# Variants of a minibinder against a BolA-like protein

The target is a BolA-like protein from Pseudomonadota: MSHTPTLERISQALEPIFPIELRFTDYTRPEAGRAPAAGSLYHLFVISRRFEGLPKIDRHRIVYEYLKPFIGHGIHNINMTLLAPSESRH

The starting binder has 87 residues: GPLYPLPSEEEIEEMRSILRRALEEAERIKREHADHPLAEDIEVAGAKLEIMGRDALNQFERGFLTAEDFIERINGNIEEVRRLAAQ

A model of the two together, with the target as the first chain:
């Protein structure tokens, strides 16, 4: 009954947008002299046709809605890169 | 259980006020930069401030985050909005 987000759990939550590519990593980097007691820094990378033609804000809102069960339950900071297939070169 | 003594209602309102002012600033910056090359990134950074800031306030209320760490998180997120606008 871990609340820790894993690639498997994140992938399951994002199935409805049919990711072509999905990477989810934990980048927690403690500050010198300060314990990182409050959570991890995550990075989410997703390529999905669902994002084609959407402004960045709409892509983020879609993903936050699917990840809602994790916000405050294991995810306290997340950076996201959300691309349409047409944008994934370069 | 909580990691810290539970904050008073006055302390909670103080942190809530800090978040509210940061969100108002982010909204102002977004409006002022609607034609900015990074307008979408500014908007995204403001949305992140709101979502992560509300979570941080909840953690503070529940004794899982100190006021110092709460303020640091809010400042980090609003500074990102400012940084993008200054590009």
């Amino acid at each position: 009954m871990s609340h820790t987000p894993t690639l498997e759990r994140i992938s399951q939550a994002l199935e409805p947008i049919f990711p072509i590519e999905l990477r989810f990593t934990d980048y927690t980097r403690p500050e010198a002299g300060r314990a990182p007691a409050a959570g991890s820094l995550y990075h989410l990378f997703v390529i999905s046709r669902r994002f084609e033609g959407l402004p960045k804000i709409d892509r983020h809102r879609i993903v936050y809605e699917y990840l809602k069960p994790f916000i405050g339950h294991g995810i306290h900071n997340i950076n996201m890169t959300l691309l349409a297939p047409s944008e994934s070169r370069h | 259980g909580p990691l810290y003594p539970l904050p008073s209602e006055e302390e909670i309102e103080e942190m809530r006020s800090i978040l509210r002012r940061a969100l108002e600033e982010a909204e102002r910056i977004k409006r002022e930069h609607a034609d900015h090359p990074l307008a979408e990134d500014i908007e995204v950074a403001g949305a992140k401030l709101e979502i992560m800031g509300r979570d941080a306030l909840n953690q503070f209320e529940r004794g899982f985050l100190t006021a110092e760490d709460f303020i640091e998180r809010i400042n980090g997120n609003i500074e990102e909005v400012r940084r993008l606008a200054a590009q």

The site comprises a target helix bearing Lys56, Ile57, His60, Arg61 and Tyr64, a loop running from Ile71 to His76, the strand from Asn77 to Asn79, and the stretch from Arg34 to Ala38. The starting binder meets it mainly through its second helix.

All structures and binding outcomes here are computed predictions, and none has been checked at the bench. Each candidate is built on and compared with the template, meaning the best design so far, initially the starting binder. Residues belong to the binder unless assigned to the target.

## Phenylalanine in place of Val44, methionine in place of Gln59

On the second helix, Val44 rests against target Lys56, Ile57 and His60, while Gln59 hydrogen-bonds to target His76. There is reason to expect that these mutations make binding much weaker. No reliable complex emerges. The ring may be too big for valine's niche, though the other mutation could also be responsible.

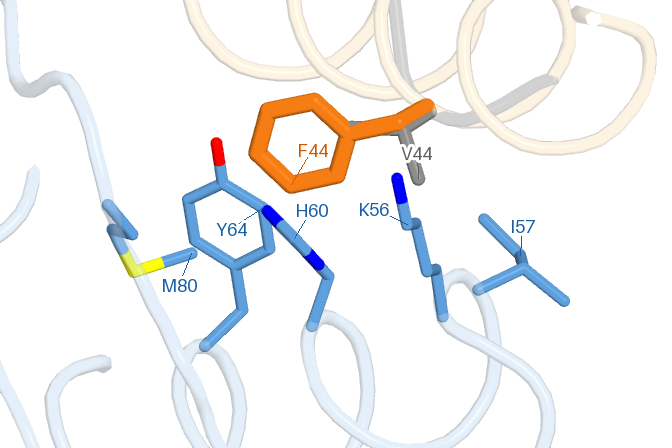
Phenylalanine (orange) in place of Val44 (gray), overlaid on the template's pose, with target Lys56, Ile57 and His60 (blue). Only one of the repeated predictions is pictured each time, with dashes for its possible hydrogen bonds; the text goes by what most predictions agree on, which may be fewer bonds.

## Lysine in place of Glu40, asparagine in place of Asp55

Glu40 lies against target Lys56 and hydrogen-bonds to its backbone; farther along the helix, Asp55 grazes target Gly72. Edited this way, the binder is predicted to bind far less strongly. Its placement becomes uncertain, perhaps because the new lysine repels target Lys56.

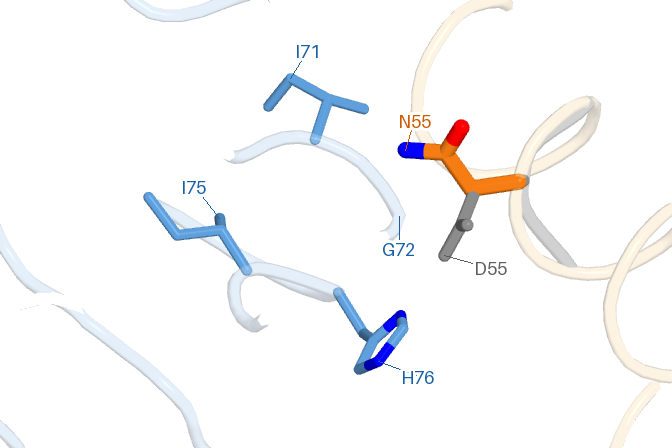
Asparagine in place of Asp55, overlaid on the template's pose, with target Ile71, Gly72 and His76.

## Glutamine in place of Val44, phenylalanine in place of Arg73

Val44 sits on the target helix, and Arg73, on the binder's third helix, skims target Ala38, Gly39 and His76. In silico, this pair should lower affinity sharply. There is no dependable pose to inspect, but burying a polar amide where valine sat could be costly.

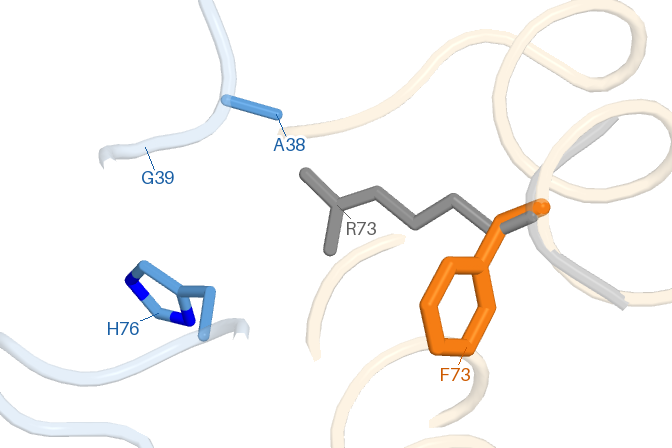
Phenylalanine in place of Arg73, overlaid on the template's pose, with target Ala38, Gly39 and His76.

## Asparagine in place of Glu43

Glu43, on the second helix, leans on target Ile57. Under this mutation, predicted affinity moves steeply downward. Asn43 hardly reaches that isoleucine, which suggests that glutamate's longer aliphatic stem supplies useful packing.

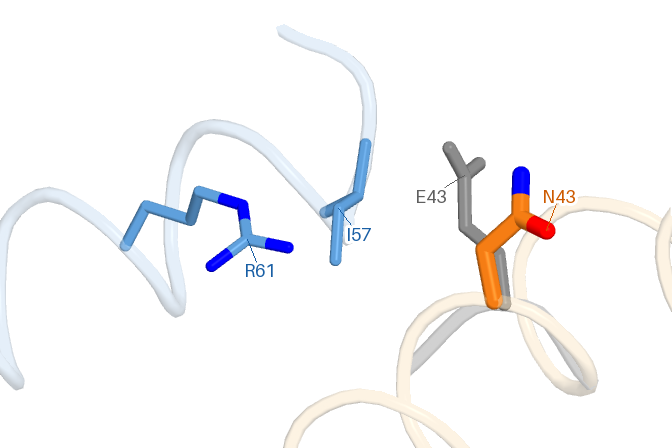
Asparagine in place of Glu43, with target Ile57 and Arg61.

## Methionine in place of Glu40, arginine in place of Lys48

Glu40 engages target Lys56, while Lys48 hydrogen-bonds to the target strand at Asn77, Asn79 and the Ile78 backbone. This candidate is expected to lose a great deal of affinity. It finds no convincing pose. Arginine keeps the charge, but its broad guanidinium may fit the strand poorly, and methionine cannot reproduce glutamate's hydrogen bond.

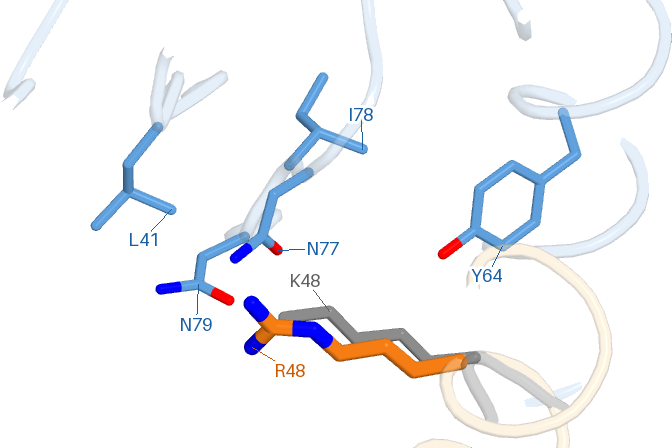
Arginine in place of Lys48, overlaid on the template's pose, with target Asn77, Ile78 and Asn79.

## Tryptophan in place of Asp41, isoleucine in place of Glu72

Asp41 forms a salt bridge with target Lys56; Glu72, on the third helix, has no consistent target partner. What the pair does, basically, is reduce modelled binding. Trp41 lies against target Lys56, Ile72 meets target Ala37 and Ala38, and Arg73 settles onto target Ala38. The added packing apparently fails to repay the lost salt bridge.

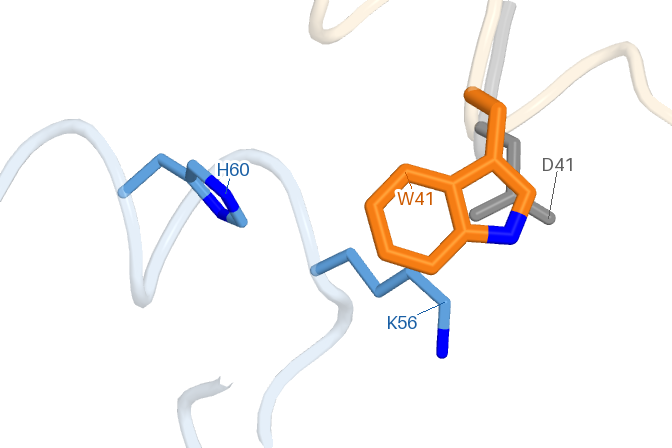
Tryptophan in place of Asp41, with target Lys56 and His60.

## Methionine in place of Ile51

Ile51, midway along the second helix, contacts target Tyr64. There is reason to expect weaker binding with methionine. It touches the same tyrosine, so the contacts do not explain the difference; a more flexible side chain may cost more to immobilize.

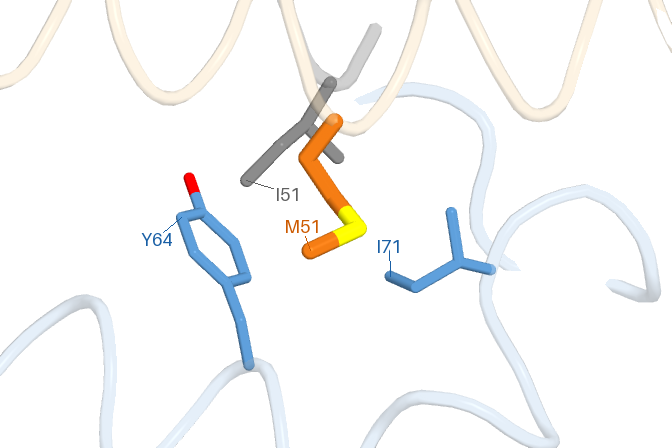
Methionine in place of Ile51, with target Tyr64 and Ile71.

## Lysine in place of Glu40, leucine in place of Glu68

Glu40 accepts a hydrogen bond from the target's Lys56 backbone, whereas Glu68, on the third helix, makes no lasting target contact. With both mutations, the binder is predicted to bind much less strongly. Its position is unresolved. Both candidates carrying Lys40 fare badly, consistent with charge repulsion, although neither isolates it.

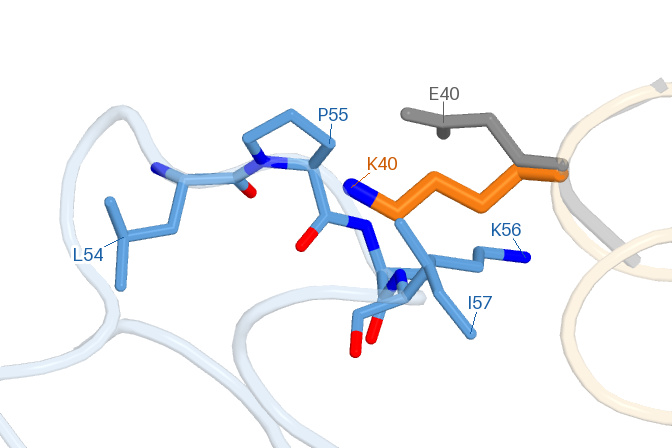
Lysine in place of Glu40, overlaid on the template's pose, with target Pro55, Lys56 and Ile57.

## Phenylalanine in place of Glu40, tryptophan in place of Lys48

Glu40 and Lys48 hydrogen-bond to the target's helix and strand, respectively. In silico, the two aromatics should lower affinity greatly. No trustworthy complex forms, plausibly because both add bulk where polar groups made specific bonds.

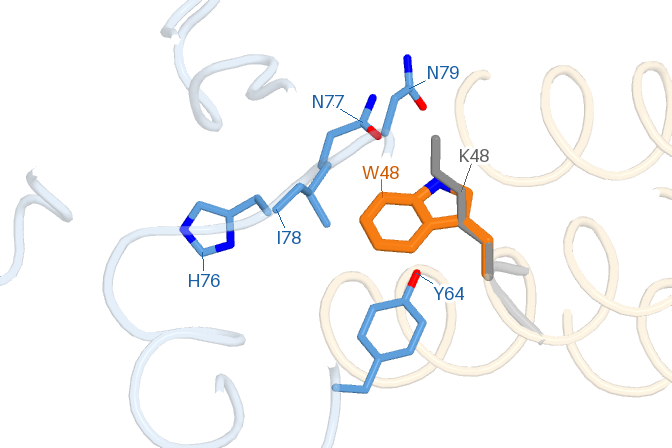
Tryptophan in place of Lys48, overlaid on the template's pose, with target Tyr64, Asn77, Ile78 and Asn79.

## Glutamine in place of Met52, leucine in place of Asp55

Met52 nestles against target Tyr64 and Ile71, and Asp55 brushes target Gly72. Under these mutations, computed affinity falls a long way. The binding mode becomes doubtful. Glutamine may be too polar for that hydrophobic patch, but leucine's share is unknown.

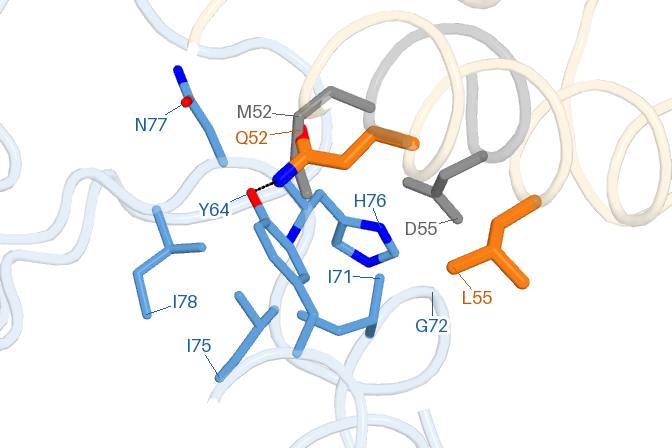
Glutamine in place of Met52 and leucine in place of Asp55, with target Tyr64, Ile71, Gly72 and His76.

## Arginine in place of Asp41, serine in place of Val44

Asp41 pairs with target Lys56, and Val44 covers the adjoining helical surface. This candidate is predicted to lose much of its affinity. It has no settled placement, probably because it both sets like charges together and gives up nonpolar packing.

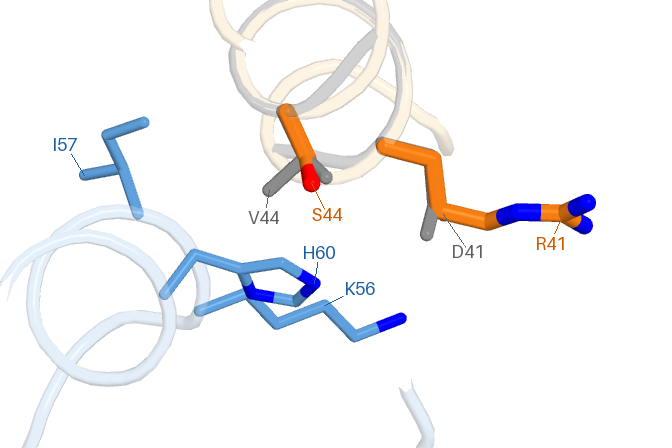
Arginine in place of Asp41 and serine in place of Val44, overlaid on the template's pose, with target Lys56, Ile57 and His60.

## Aspartate in place of Val44, leucine in place of Arg73

Val44 fits among target Lys56, Ile57 and His60, while Arg73 only skirts the site. What these mutations do is cut predicted binding severely. No credible pose remains. Desolvating a carboxylate in valine's niche is a likely penalty.

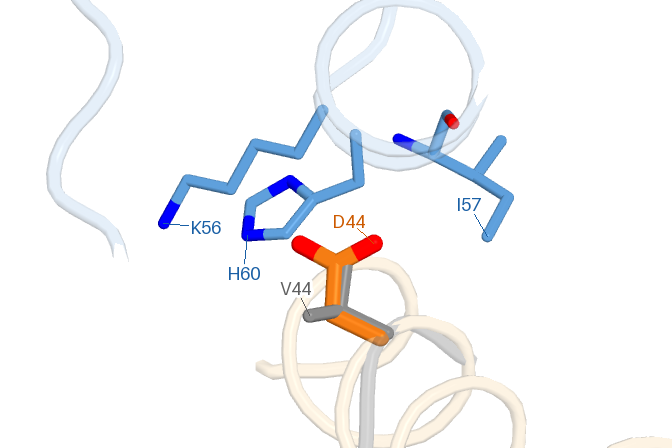
Aspartate in place of Val44, overlaid on the template's pose, with target Lys56, Ile57 and His60.

## Aspartate in place of Glu40, histidine in place of Asp55

Glu40 holds the target's Lys56 backbone, and Asp55 scarcely reaches target Gly72. There is reason to expect that this pair makes binding stronger. Asp40 has no persistent contact, while His55 lies against target Ile71 and Gly72. Fuller contact with that loop may outweigh the lost hydrogen bond. Both mutations enter the template.

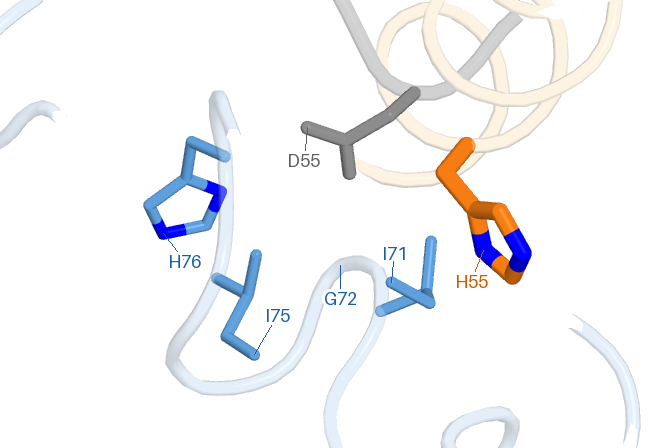
Histidine in place of Asp55, with target Ile71, Gly72, Ile75 and His76.

## Aspartate in place of His55

His55 covers target Ile71 and Gly72. With aspartate restored, the binder is predicted to bind less strongly. Asp55 keeps only the isoleucine contact. Because Asp40 stays, this isolates a benefit of histidine in this template, probably from its wider contact with the loop.

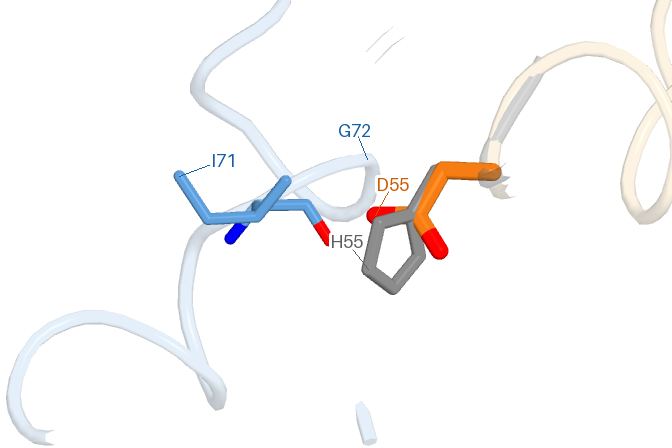
Aspartate in place of His55, with target Ile71 and Gly72.

## Glutamate in place of Ile51

Ile51 rests on target Tyr64. In silico, glutamate here should lower affinity drastically. The complex is no longer well defined, presumably because a charged group suits this aromatic surface poorly.

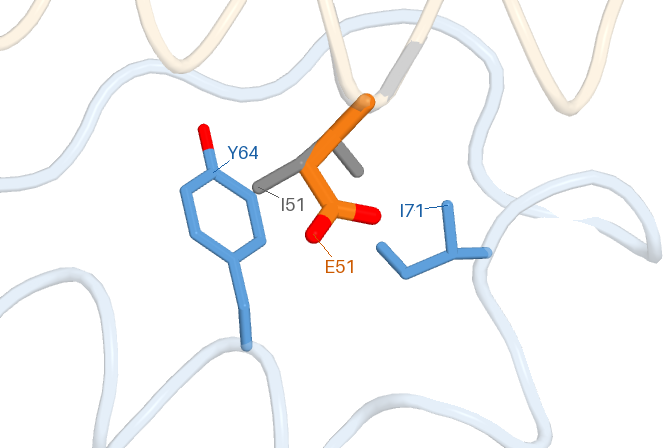
Glutamate in place of Ile51, overlaid on the template's pose, with target Tyr64 and Ile71.

## Glycine in place of Asp41

Asp41 supplies the salt bridge to target Lys56. Under this mutation, modelled affinity drops sharply. Gly41 makes no stable contact, although Gln59 gains a hydrogen bond to the target's Gly72 backbone. The missing salt bridge is the likely cause, and glycine may also loosen the helix.

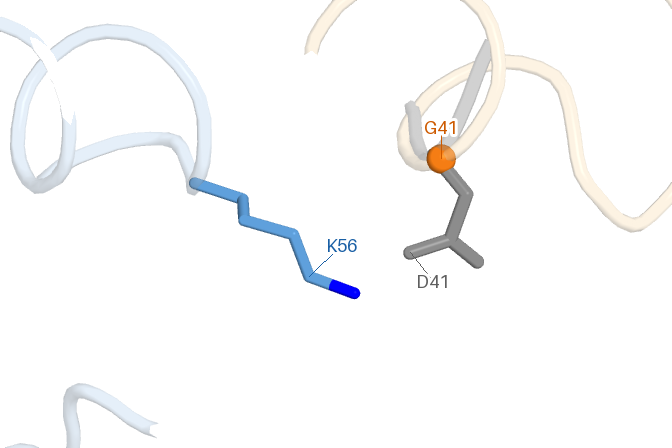
Glycine in place of Asp41, with target Lys56.

## Leucine in place of Ala47

Ala47, on the second helix, just reaches target Ile57. The leucine candidate is expected to gain affinity. Leu47 contacts target Ile57, His60, Arg61 and Tyr64, apparently filling space that alanine leaves empty. It joins Asp40 and His55 in the template.

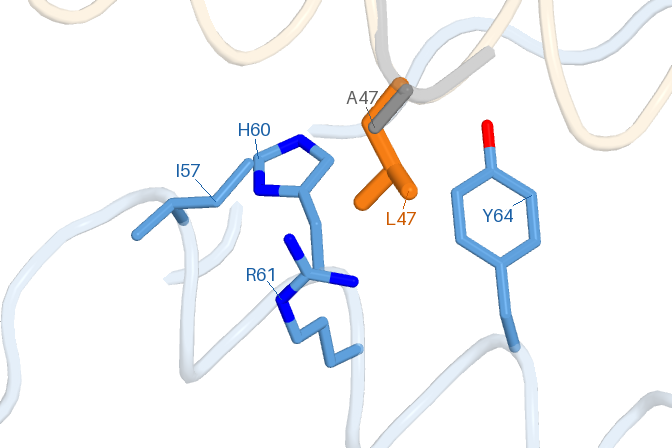
Leucine in place of Ala47, with target Ile57, His60, Arg61 and Tyr64.

## Aspartate in place of His55, asparagine in place of Arg73

His55 lies on target Ile71 and Gly72, and Arg73 now rests against target His76. What the pair does, basically, is boost predicted binding, and both mutations are kept. Asp55 hydrogen-bonds to target His76, which Asn73 only grazes. Leu3, Met52 and Gln59 gain contacts with target Ala35, Asn77 and Ala37, respectively, while Lys48 loses its bond to the target's Ile78 backbone.

Aspartate alone was unfavorable earlier, so context seems to matter. Removing arginine may free target His76 to meet Asp55, but Asn73 is never tested alone, and this template also carries Leu47.

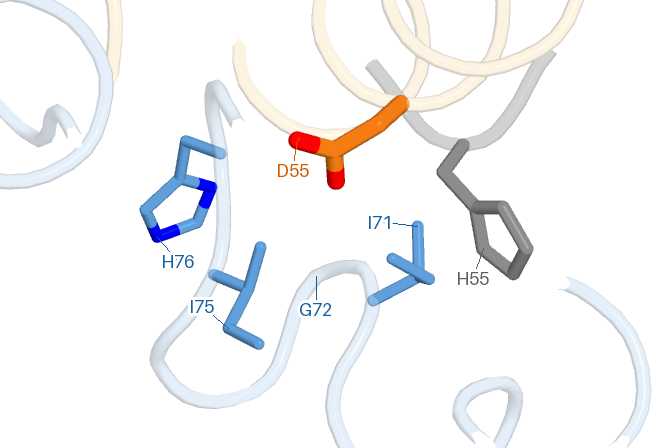
Aspartate in place of His55, with target Ile71, Gly72, Ile75 and His76.

## The resulting design and what the target wants

The best design overall is: GPLYPLPSEEEIEEMRSILRRALEEAERIKREHADHPLADDIEVAGLKLEIMGRDALNQFERGFLTAEDFIENINGNIEEVRRLAAQ

It carries aspartate in place of Glu40, leucine in place of Ala47 and asparagine in place of Arg73, with position 55 back at aspartate. Its interface is confidently modelled, and its predicted binding is far better than the starting binder's.

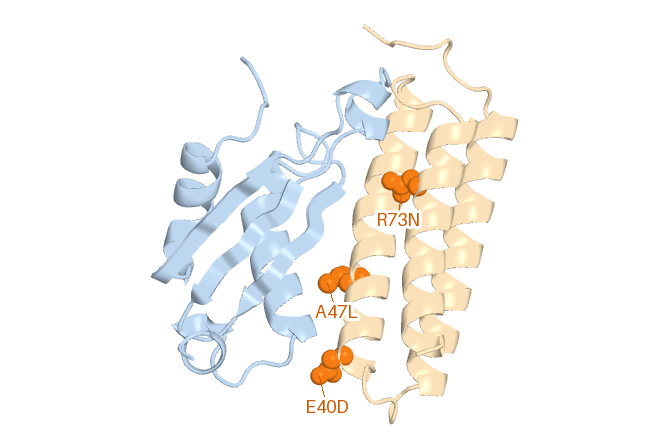
The whole final complex, target pale blue and binder pale orange, with side chains that differ from the start as orange spheres.

Against the target helix, the predictions favor an acidic Asp41 paired with target Lys56, followed by a ridge of packing side chains: the long stem of Glu43, compact Val44, the larger Leu47, and branched Ile51 on target Tyr64. Position 40 is acidic in every template.

Toward the target's strand and loop, they favor keeping Lys48 for hydrogen bonds and Met52 for packing, though these, like Val44, are only ever mutated in pairs. Position 55 depends on its surroundings, with histidine favored alongside Arg73 and aspartate serving well alongside Leu47 and Asn73. At the rim, Leu3, Tyr4 and Leu65 cover target alanines, and Asp69 forms a salt bridge with target Arg34.

The predictions argue against positive charge near target Lys56, removing the acid at 41, shortening residue 43, and putting charge or extra flexibility at 51. On the less direct evidence of paired mutations, they also disfavor bulky or polar residues at 44, larger ones at 48 and polar ones at 52.